# Fitting a minibinder to a Capnocytophaga DUF4142 protein

The target is a DUF4142 domain-containing protein from Capnocytophaga, or possibly one domain of it: MKHIYFIILFLSFGALQAQSLEKLRTAYTTASDSKENAVAFVELMANAPTTDVVLSAYKGASKMILAKFGGNRIALLKEGKPLLENALKQQPQNAELHLIRLSVQEHLPKVVPYRNDITDDKDFILAHYAQQTRELQKYIAGFVKKSKVFNDGEKKKMGL

The starting design is a three-helix minibinder of 92 residues: SKETFNEIMRRLLREAQAGGFTLEETRALLAQVIEQEKLGKKQIARAEALEGFLDPEQKKQLKQLKSNLKVLKEVRAELEELVAEMEAEEAA

A model of the two together, with the target as the first chain:
Amino acid sequence: MKHIYFIILFLSFGALQAQSLEKLRTAYTTASDSKENAVAFVELMANAPTTDVVLSAYKGASKMILAKFGGNRIALLKEGKPLLENALKQQPQNAELHLIRLSVQEHLPKVVPYRNDITDDKDFILAHYAQQTRELQKYIAGFVKKSKVFNDGEKKKMGL
Amino acid sequence: SKETFNEIMRRLLREAQAGGFTLEETRALLAQVIEQEKLGKKQIARAEALEGFLDPEQKKQLKQLKSNLKVLKEVRAELEELVAEMEAEEAA
């Protein structure tokens, strides 16, 4: 009877998963800063399964960020866009996915026909920021502070 | 009181196989093992996908969690067989 209550032992699984996601988010913050960072991030995301919605979104983003630096641009966009869009289709209320799409679209060249969701993603983030965990709020704030699509008034409303 | 997760799971299996639990208690243990396996699979899969981001201590933790999941799968299979045997005995 009392031995059955040791289910709590798997709480350490959750901690490692949270720590690994935190390290992914840290790497994503600088993934677009250089070609070297973009290549490294693509390599780190190579094994992300399509069955994990959030990781699939980051994998799609990794390809589109690398496309910014040239090379196999058409193929990278063709591979990356569906991964990110399918993730948002599956979890349309996930603020992290909206942030990922905003960060990708904001930095794609204007000639790339994938910039039409910036306003929608910004509006979602503004409306839902206060309900996010402290950890996710800090992550979102890091992007918003650097972003050119959020004006000073919008940043001020988020306490930034 | 300082048993590892794997030692606890194997001890509970041995107690069940030795007749230390009722059918209802054995079903409850099996249900919990199934839920722990499901949770562990999901969390380990994400950590494995992100292994390149982990430091050496976290990689060591991941290896231990994979070992725990393997034992859970083994215990689940044995408990499923045991429950089926106990159910057949009560039906007889």
């Amino acid at each position: 009877m009392k031995h059955i209550y040791f289910i709590i032992l798997f709480l350490s699984f959750g901690a490692l998963q949270a720590q690994s996601l935190e390290k992914l988010r840290t790497a994503y913050t600088t993934a677009s800063d250089s070609k070297e960072n973009a290549v490294a991030f693509v390599e780190l995301m190579a094994n992300a399964p399509t069955t994990d919605v959030v990781l699939s979104a980051y994998k799609g983003a990794s390809k589109m960020i690398l496309a910014k630096f040239g090379g196999n641009r058409i193929a990278l966009l063709k591979e990356g866009k569906p991964l990110l869009e399918n993730a948002l289709k599956q979890q349309p209320q996930n603020a992290e996915l909206h942030l990922i799409r905003l960060s990708v679209q904001e930095h794609l060249p204007k000639v790339v026909p994938y910039r039409n969701d910036i306003t929608d993603d910004k509006d979602f983030i503004l409306a839902h920021y206060a309900q996010q965990t402290r950890e996710l709020q800090k992550y979102i704030a890091g992007f918003v502070k650097k972003s050119k699509v959020f004006n000073d008034g919008e940043k001020k409303k988020m306490g930034l | 009181s300082k048993e590892t997760f794997n030692e606890i799971m194997r001890r509970l299996l041995r107690e069940a196989q030795a007749g230390g639990f009722t059918l209802e208690e054995t079903r409850a243990l099996l249900a919990q093992v199934i839920e722990q396996e499901k949770l562990g699979k999901k969390q380990i899969a994400r950590a494995e996908a992100l292994e390149g981001f982990l430091d050496p201590e976290q990689k060591k933790q991941l290896k231990q969690l994979k070992s725990n999941l393997k034992v859970l799968k083994e215990v689940r299979a044995e408990l499923e067989e045991l429950v089926a045997e106990m159910e057949a005995e009560e039906a007889a």

The site follows the target's N-terminal helical stretch, from greasy residues such as Leu9, Phe13 and Leu16 to the polar Gln17, Ser20 and Lys23. Nearby, the target's Leu24, Leu44, Met45 and Leu55 offer more hydrophobic surface, and its Asp52 adds a negative charge.

All structures and binding effects here come from computation, not from experiment. Each round makes replacements in the best design so far, called the template, and is judged against it.

## 1. What happens when Gln58 becomes His?

Gln58 to His leaves predicted binding about the same, and the template stays. Gln58, in the binder's third helix, rests on target Leu16 and hydrogen bonds to Gln19 and Lys23. Histidine can also form hydrogen bonds, but the variant cannot be placed reliably, so whether it does is unknown.

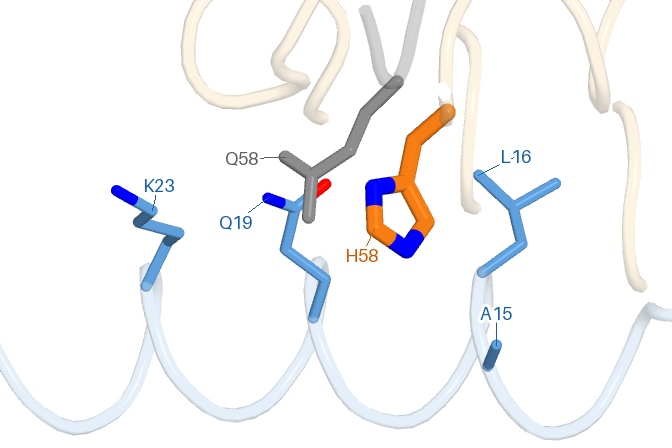
Gln58 to His near target Leu16, Gln19 and Lys23, with the old side chain gray, the new one orange and the target's residues blue. Each close-up shows one of several predicted models, with close polar atoms joined by dashes; only those that persist from model to model count as bonds in the text.

## 2. How does Arg do in place of Leu65?

The predicted effect of Leu65 to Arg is neutral, so leucine remains. From helix 3, it lies against target Phe13 and Leu16. Arginine keeps Phe13, gives up Leu16 and hydrogen bonds to the backbone of target Ser12. Its flexible stem and polar tip may together repay the lost packing.

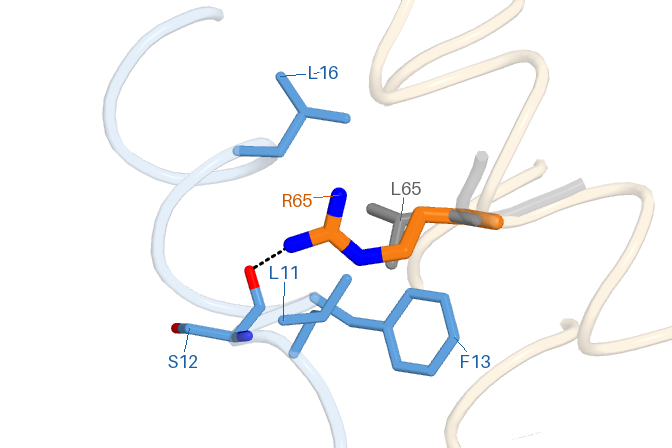
Leu65 to Arg beside target Ser12, Phe13 and Leu16.

## 3. What does Phe do at position 54?

Leu54 to Phe makes little difference to the modelled interaction and is not kept. In the loop after the binder's second helix, leucine touches target Ser20. The larger ring also reaches target Leu16, a reminder that an extra contact need not bring a gain.

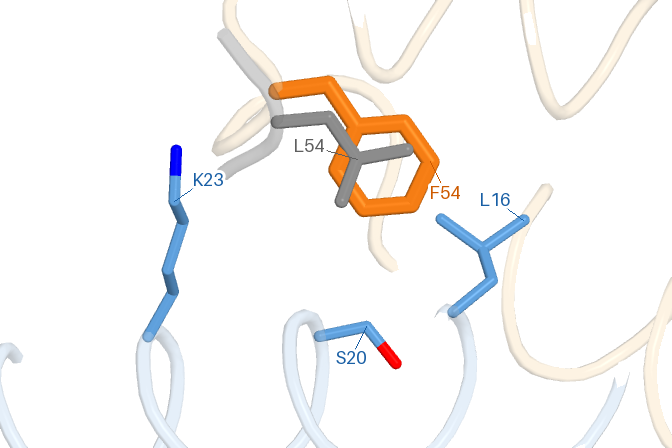
Leu54 to Phe near target Leu16, Ser20 and Lys23.

## 4. And if Leu65 becomes Trp?

With Leu65 to Trp, predicted binding is weaker, and the replacement is dropped. No dependable arrangement emerges to compare with leucine's packing on target Phe13 and Leu16. Since flexible arginine is tolerated, the rigid bulk of tryptophan is a plausible cause.

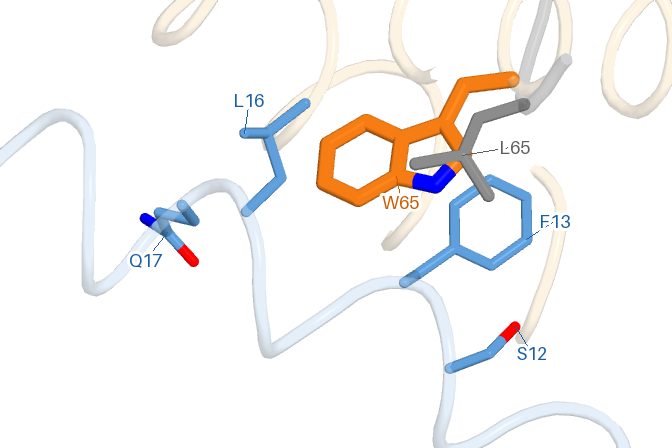
Leu65 to Trp by target Ser12, Phe13 and Leu16.

## 5. What follows from Phe53 to Asn?

The predicted effect of Phe53 to Asn is negative, so the template stands. At the end of binder helix 2, the ring nestles among target Lys23, Leu24, Ala27, Leu44 and Met45. The variant's position is uncertain, but small, polar asparagine seems a poor match for this mostly oily patch.

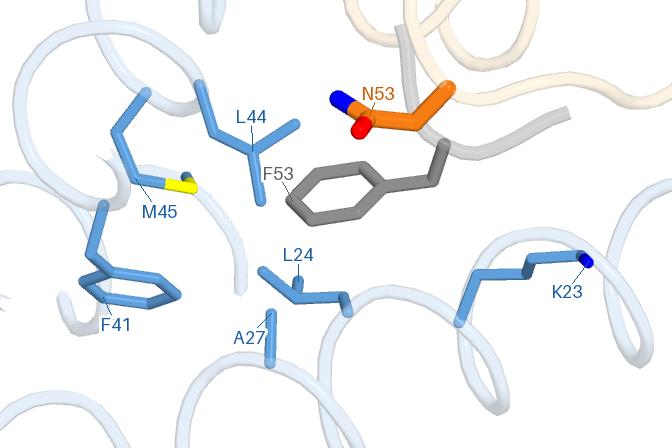
Phe53 to Asn among target Lys23, Leu24, Ala27, Phe41, Leu44 and Met45.

## 6. How does Val compare with Ala47?

Ala47 to Val makes the modelled interaction much stronger, and this design becomes the template. Alanine, in helix 2, touches target Leu16, while valine reaches Gln17 as well. Its added methyl groups probably fill spare room between the helices, enough to outweigh binder Leu62 losing touch with Leu16.

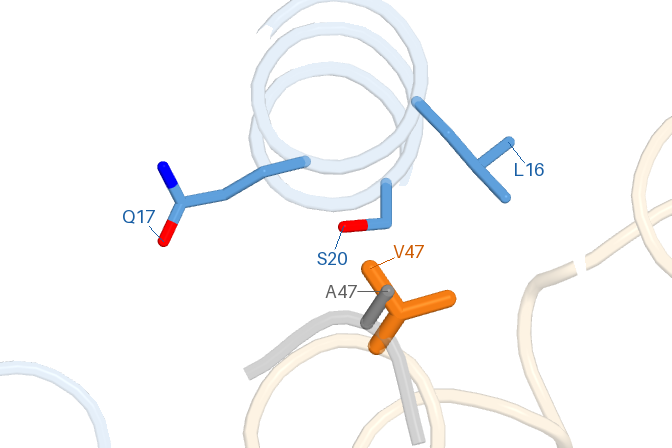
Ala47 to Val next to target Leu16, Gln17 and Ser20.

## 7. What about Val at position 49?

Predicted binding is far weaker after Ala49 to Val, and alanine stays. This helix 2 residue only grazes target Leu44, Leu55 and the loop of Asn47, Ala48 and Pro49. The variant has no trustworthy placement, though the gap may simply be too tight for a branched side chain. The same replacement can have opposite effects just two positions apart.

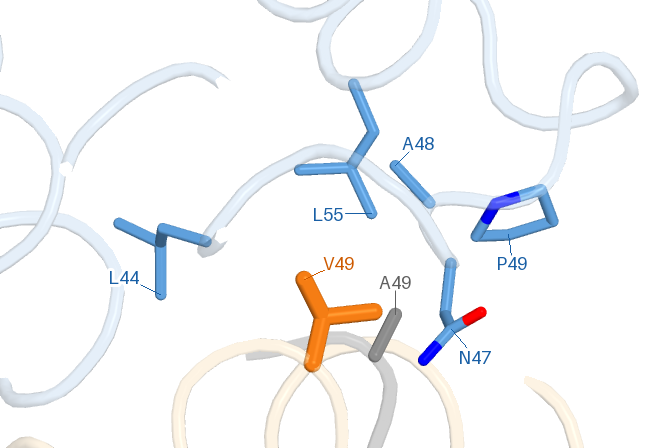
Ala49 to Val facing target Leu44, Asn47, Ala48, Pro49 and Leu55.

## 8. What do Val46 and Arg53 do together?

Arg46 to Val with Phe53 to Arg has a strongly negative predicted effect, and neither is kept. In the template's second helix, Arg46 lies against target Gln17 and Leu21 and forms a salt bridge with Asp52. Phe53 fills its hydrophobic patch, which now includes target Phe41.

Valine cannot make that bridge, and arginine would bring a charge into oily surroundings. Either could hurt, but the new complex is poorly defined and the two effects cannot be separated.

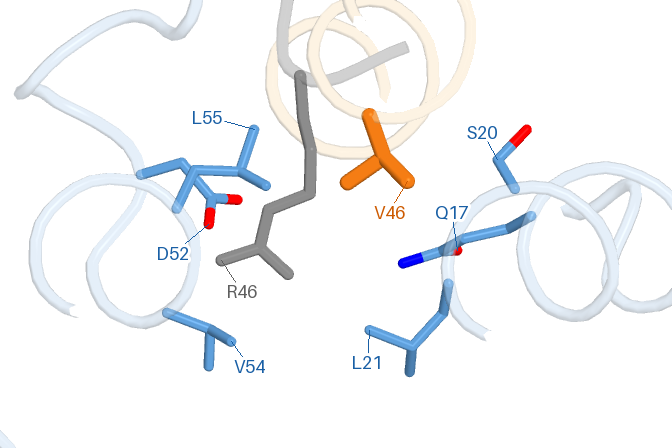
Arg46 to Val near target Gln17, Leu21, Asp52 and Leu55.

## 9. What comes of Leu29 to Phe?

The modelled interaction holds roughly steady with Leu29 to Phe, leaving the template as it is. Both side chains reach from helix 2 to target Phe6. An aromatic partner apparently offers that ring little that leucine does not.

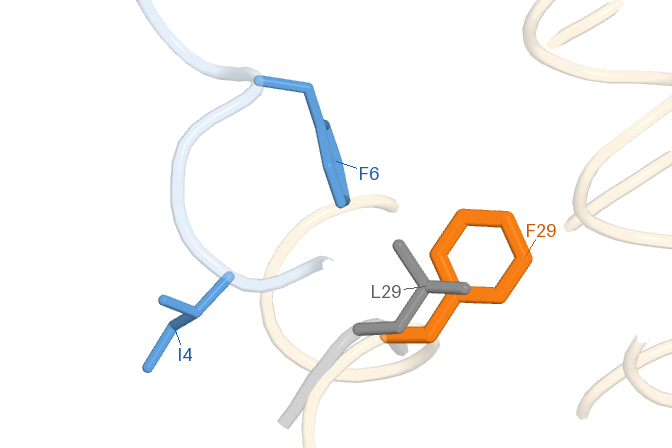
Leu29 to Phe alongside target Ile4 and Phe6.

## 10. How does Ile compare with Leu50?

Leu50 to Ile weakens the modelled interaction and is set aside. Leucine, in helix 2, fits against target Ser20, Leu21, Leu24 and Leu55, whereas isoleucine misses Leu21. Binder Gln58 also loses its hydrogen bond to target Lys23, although binder Leu62 regains Leu16. The isomers are equally large, so branching closer to the backbone probably spoils the fit.

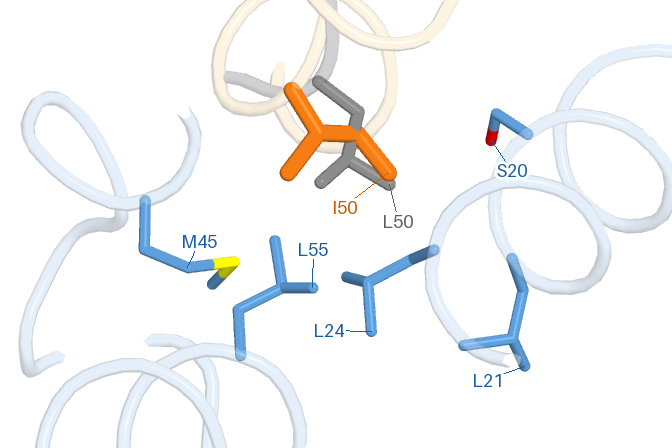
Leu50 to Ile amid target Ser20, Leu21, Leu24 and Leu55.

## 11. What do Glu38 and Tyr39 do as a pair?

Lys38 to Glu with Leu39 to Tyr gives stronger predicted binding, and both enter the template. Neither original helix 2 residue holds a steady contact with the target, nor does the new glutamate. Tyrosine, however, lies across target Phe10, Phe13 and Gly14, a surface well suited to a broad ring.

Binder Gln36 also gains packing on target Leu9, and binder Gln43 a hydrogen bond to Gln17. Tyrosine is the more visible explanation, but without a separate test the credit belongs to the pair.

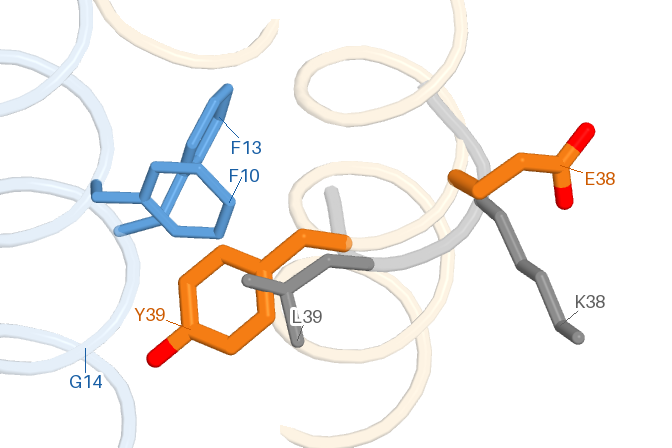
Leu39 to Tyr and Lys38 to Glu, with target Phe10, Phe13 and Gly14.

## 12. What happens with Pro at position 8?

The predicted effect of Ile8 to Pro is positive, and the replacement carries forward. Both residues touch target Tyr5 from the binder's first helix. Binder Phe5 now meets Tyr5 too, and binder Leu72 meets target Leu9. Proline usually disrupts helices, so a local bend might reseat this end of the binder, but the contacts do not establish that.

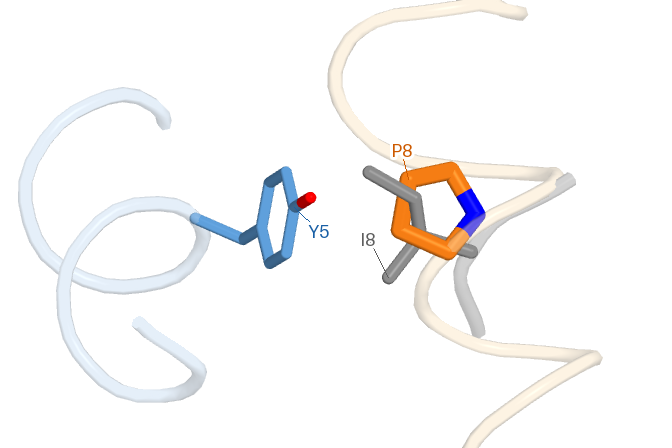
Ile8 to Pro beside target Tyr5.

## 13. How does Leu do in place of Phe53?

Phe53 to Leu leaves predicted binding essentially level, so phenylalanine stays. Leucine keeps target Lys23, Leu24 and Leu44 and adds a hydrogen bond from its backbone to Lys23, but no longer reaches Ala27, Phe41 or Met45. Farther away, binder Gln36 loses its hydrogen bond to the backbone of target Phe6. Set beside asparagine, this suggests that hydrophobic character matters more here than a ring.

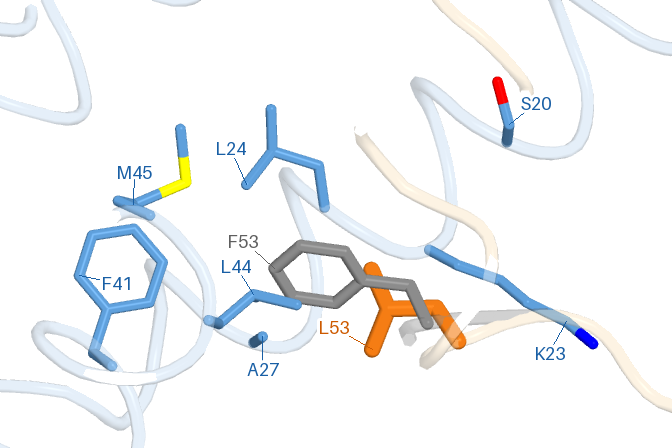
Phe53 to Leu among target Lys23, Leu24, Ala27, Phe41, Leu44 and Met45.

## 14. What does Glu81 to Ala change?

Glu81 to Ala has no appreciable predicted effect and is not adopted. Neither residue makes lasting contact with the target from this spot in helix 3. Binder Val47 picks up target Ser20, without evident benefit.

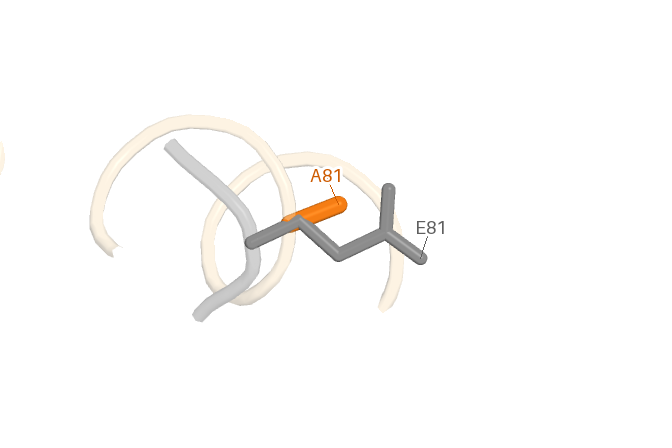
Glu81 to Ala, with no target residue close enough to be drawn.

## 15. How do Leu5 and Ala79 fare together?

The modelled interaction gets weaker with Phe5 to Leu and Leu79 to Ala, so both are discarded. Phe5, in binder helix 1, spans target Tyr5, Phe6 and Leu9, while leucine retains only Leu9. New contacts from binder Leu12 to target Tyr5 and from binder Tyr39 to target Gly14 do not make up the difference.

Position 79, in helix 3, has no steady target contact either way. Lost aromatic packing could be responsible, but so could a less well supported binder fold.

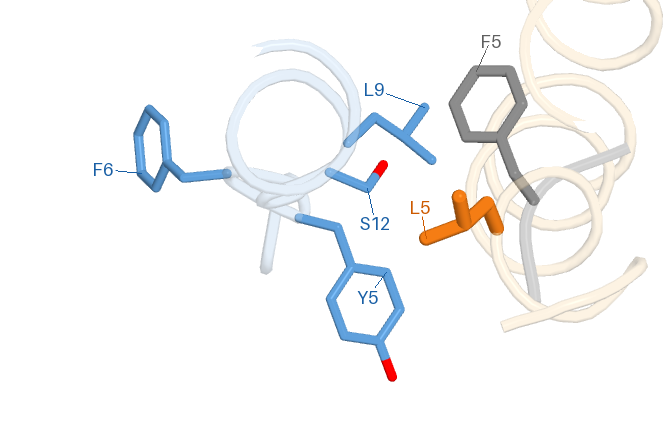
Phe5 to Leu near target Tyr5, Phe6 and Leu9.

## 16. What happens when Leu72 becomes Tyr?

Leu72 to Tyr leaves predicted binding much weaker, and the template is retained. From helix 3, leucine packs against target Leu9 and Phe13, while tyrosine trades Phe13 for Ile7. Binder Phe5 and Pro8 both lose target Tyr5, and binder Leu62 loses target Leu16. Such scattered losses suggest that the longer ring pushes the target helix out of position.

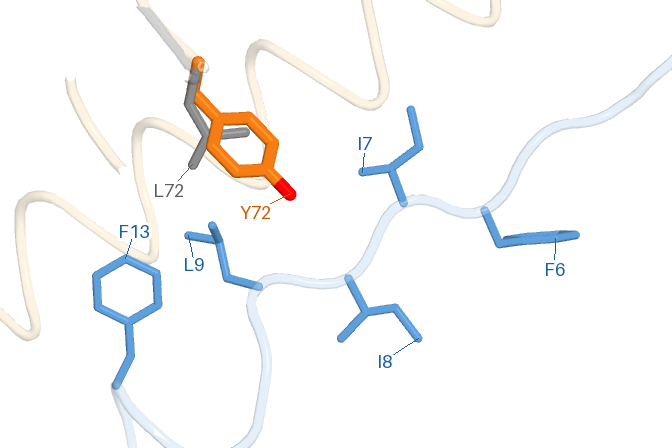
Leu72 to Tyr by target Ile7, Leu9 and Phe13.

## 17. What about His at position 53?

For Phe53 to His, the predicted effect is strongly negative, and phenylalanine remains. The variant cannot be positioned with confidence, so its contacts with the patch around target Leu24, Phe41 and Met45 are unknown. Histidine keeps a ring but is polar, whereas the tolerated leucine is hydrophobic and has none. The patch most likely prefers a nonpolar side chain.

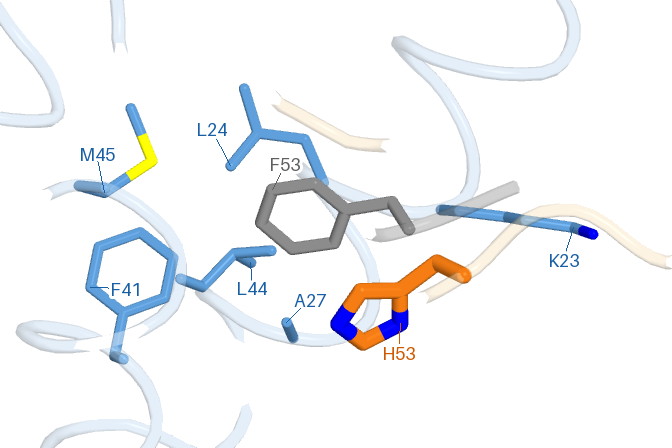
Phe53 to His among target Lys23, Leu24, Ala27, Phe41, Leu44 and Met45.

## The resulting design

The best design carries Ile8 to Pro, Lys38 to Glu, Leu39 to Tyr and Ala47 to Val. Its interface is modelled with confidence, and its predicted binding is far stronger than that of the starting design.

Its sequence is: SKETFNEPMRRLLREAQAGGFTLEETRALLAQVIEQEEYGKKQIARVEALEGFLDPEQKKQLKQLKSNLKVLKEVRAELEELVAEMEAEEAA

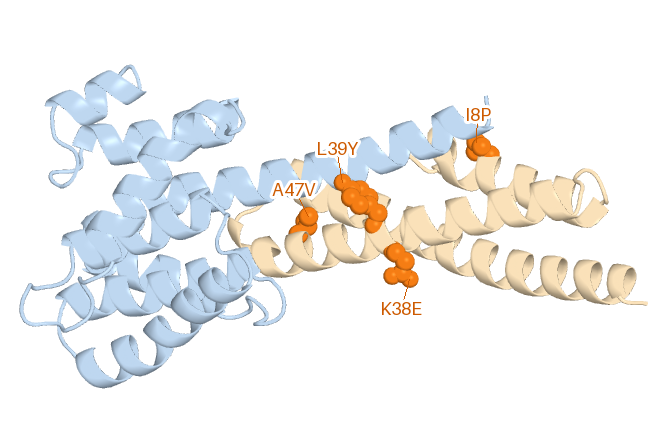
The whole final complex, with the target pale blue, the binder pale orange and the side chains that differ from the start as orange spheres.

## What this target wants from a binder

The predictions favor closely fitted hydrophobic side chains, especially along binder helix 2. That means valine at 47 against target Leu16 and Gln17, leucine at 50 against Leu24 and Leu55, and phenylalanine or leucine at 53 by Leu24 and Leu44. Tyrosine at 39 covers target Phe10 and Phe13, though it is tested only alongside Glu38.

Elsewhere on the binder, the models favor Pro8 by target Tyr5, Leu72 against Leu9 and Phe13, and leucine or arginine at 65. Phe5 is worth keeping, although its role is not isolated. The best model also retains salt bridges from binder Arg46 to target Asp52 and from binder Asp55 to target Lys23, neither tested alone.

The predictions argue against polar residues at binder position 53, isoleucine at 50, valine in place of the small Ala49, and bulky rings such as Trp65 or Tyr72. Added size appears to pay only where the target leaves room for it.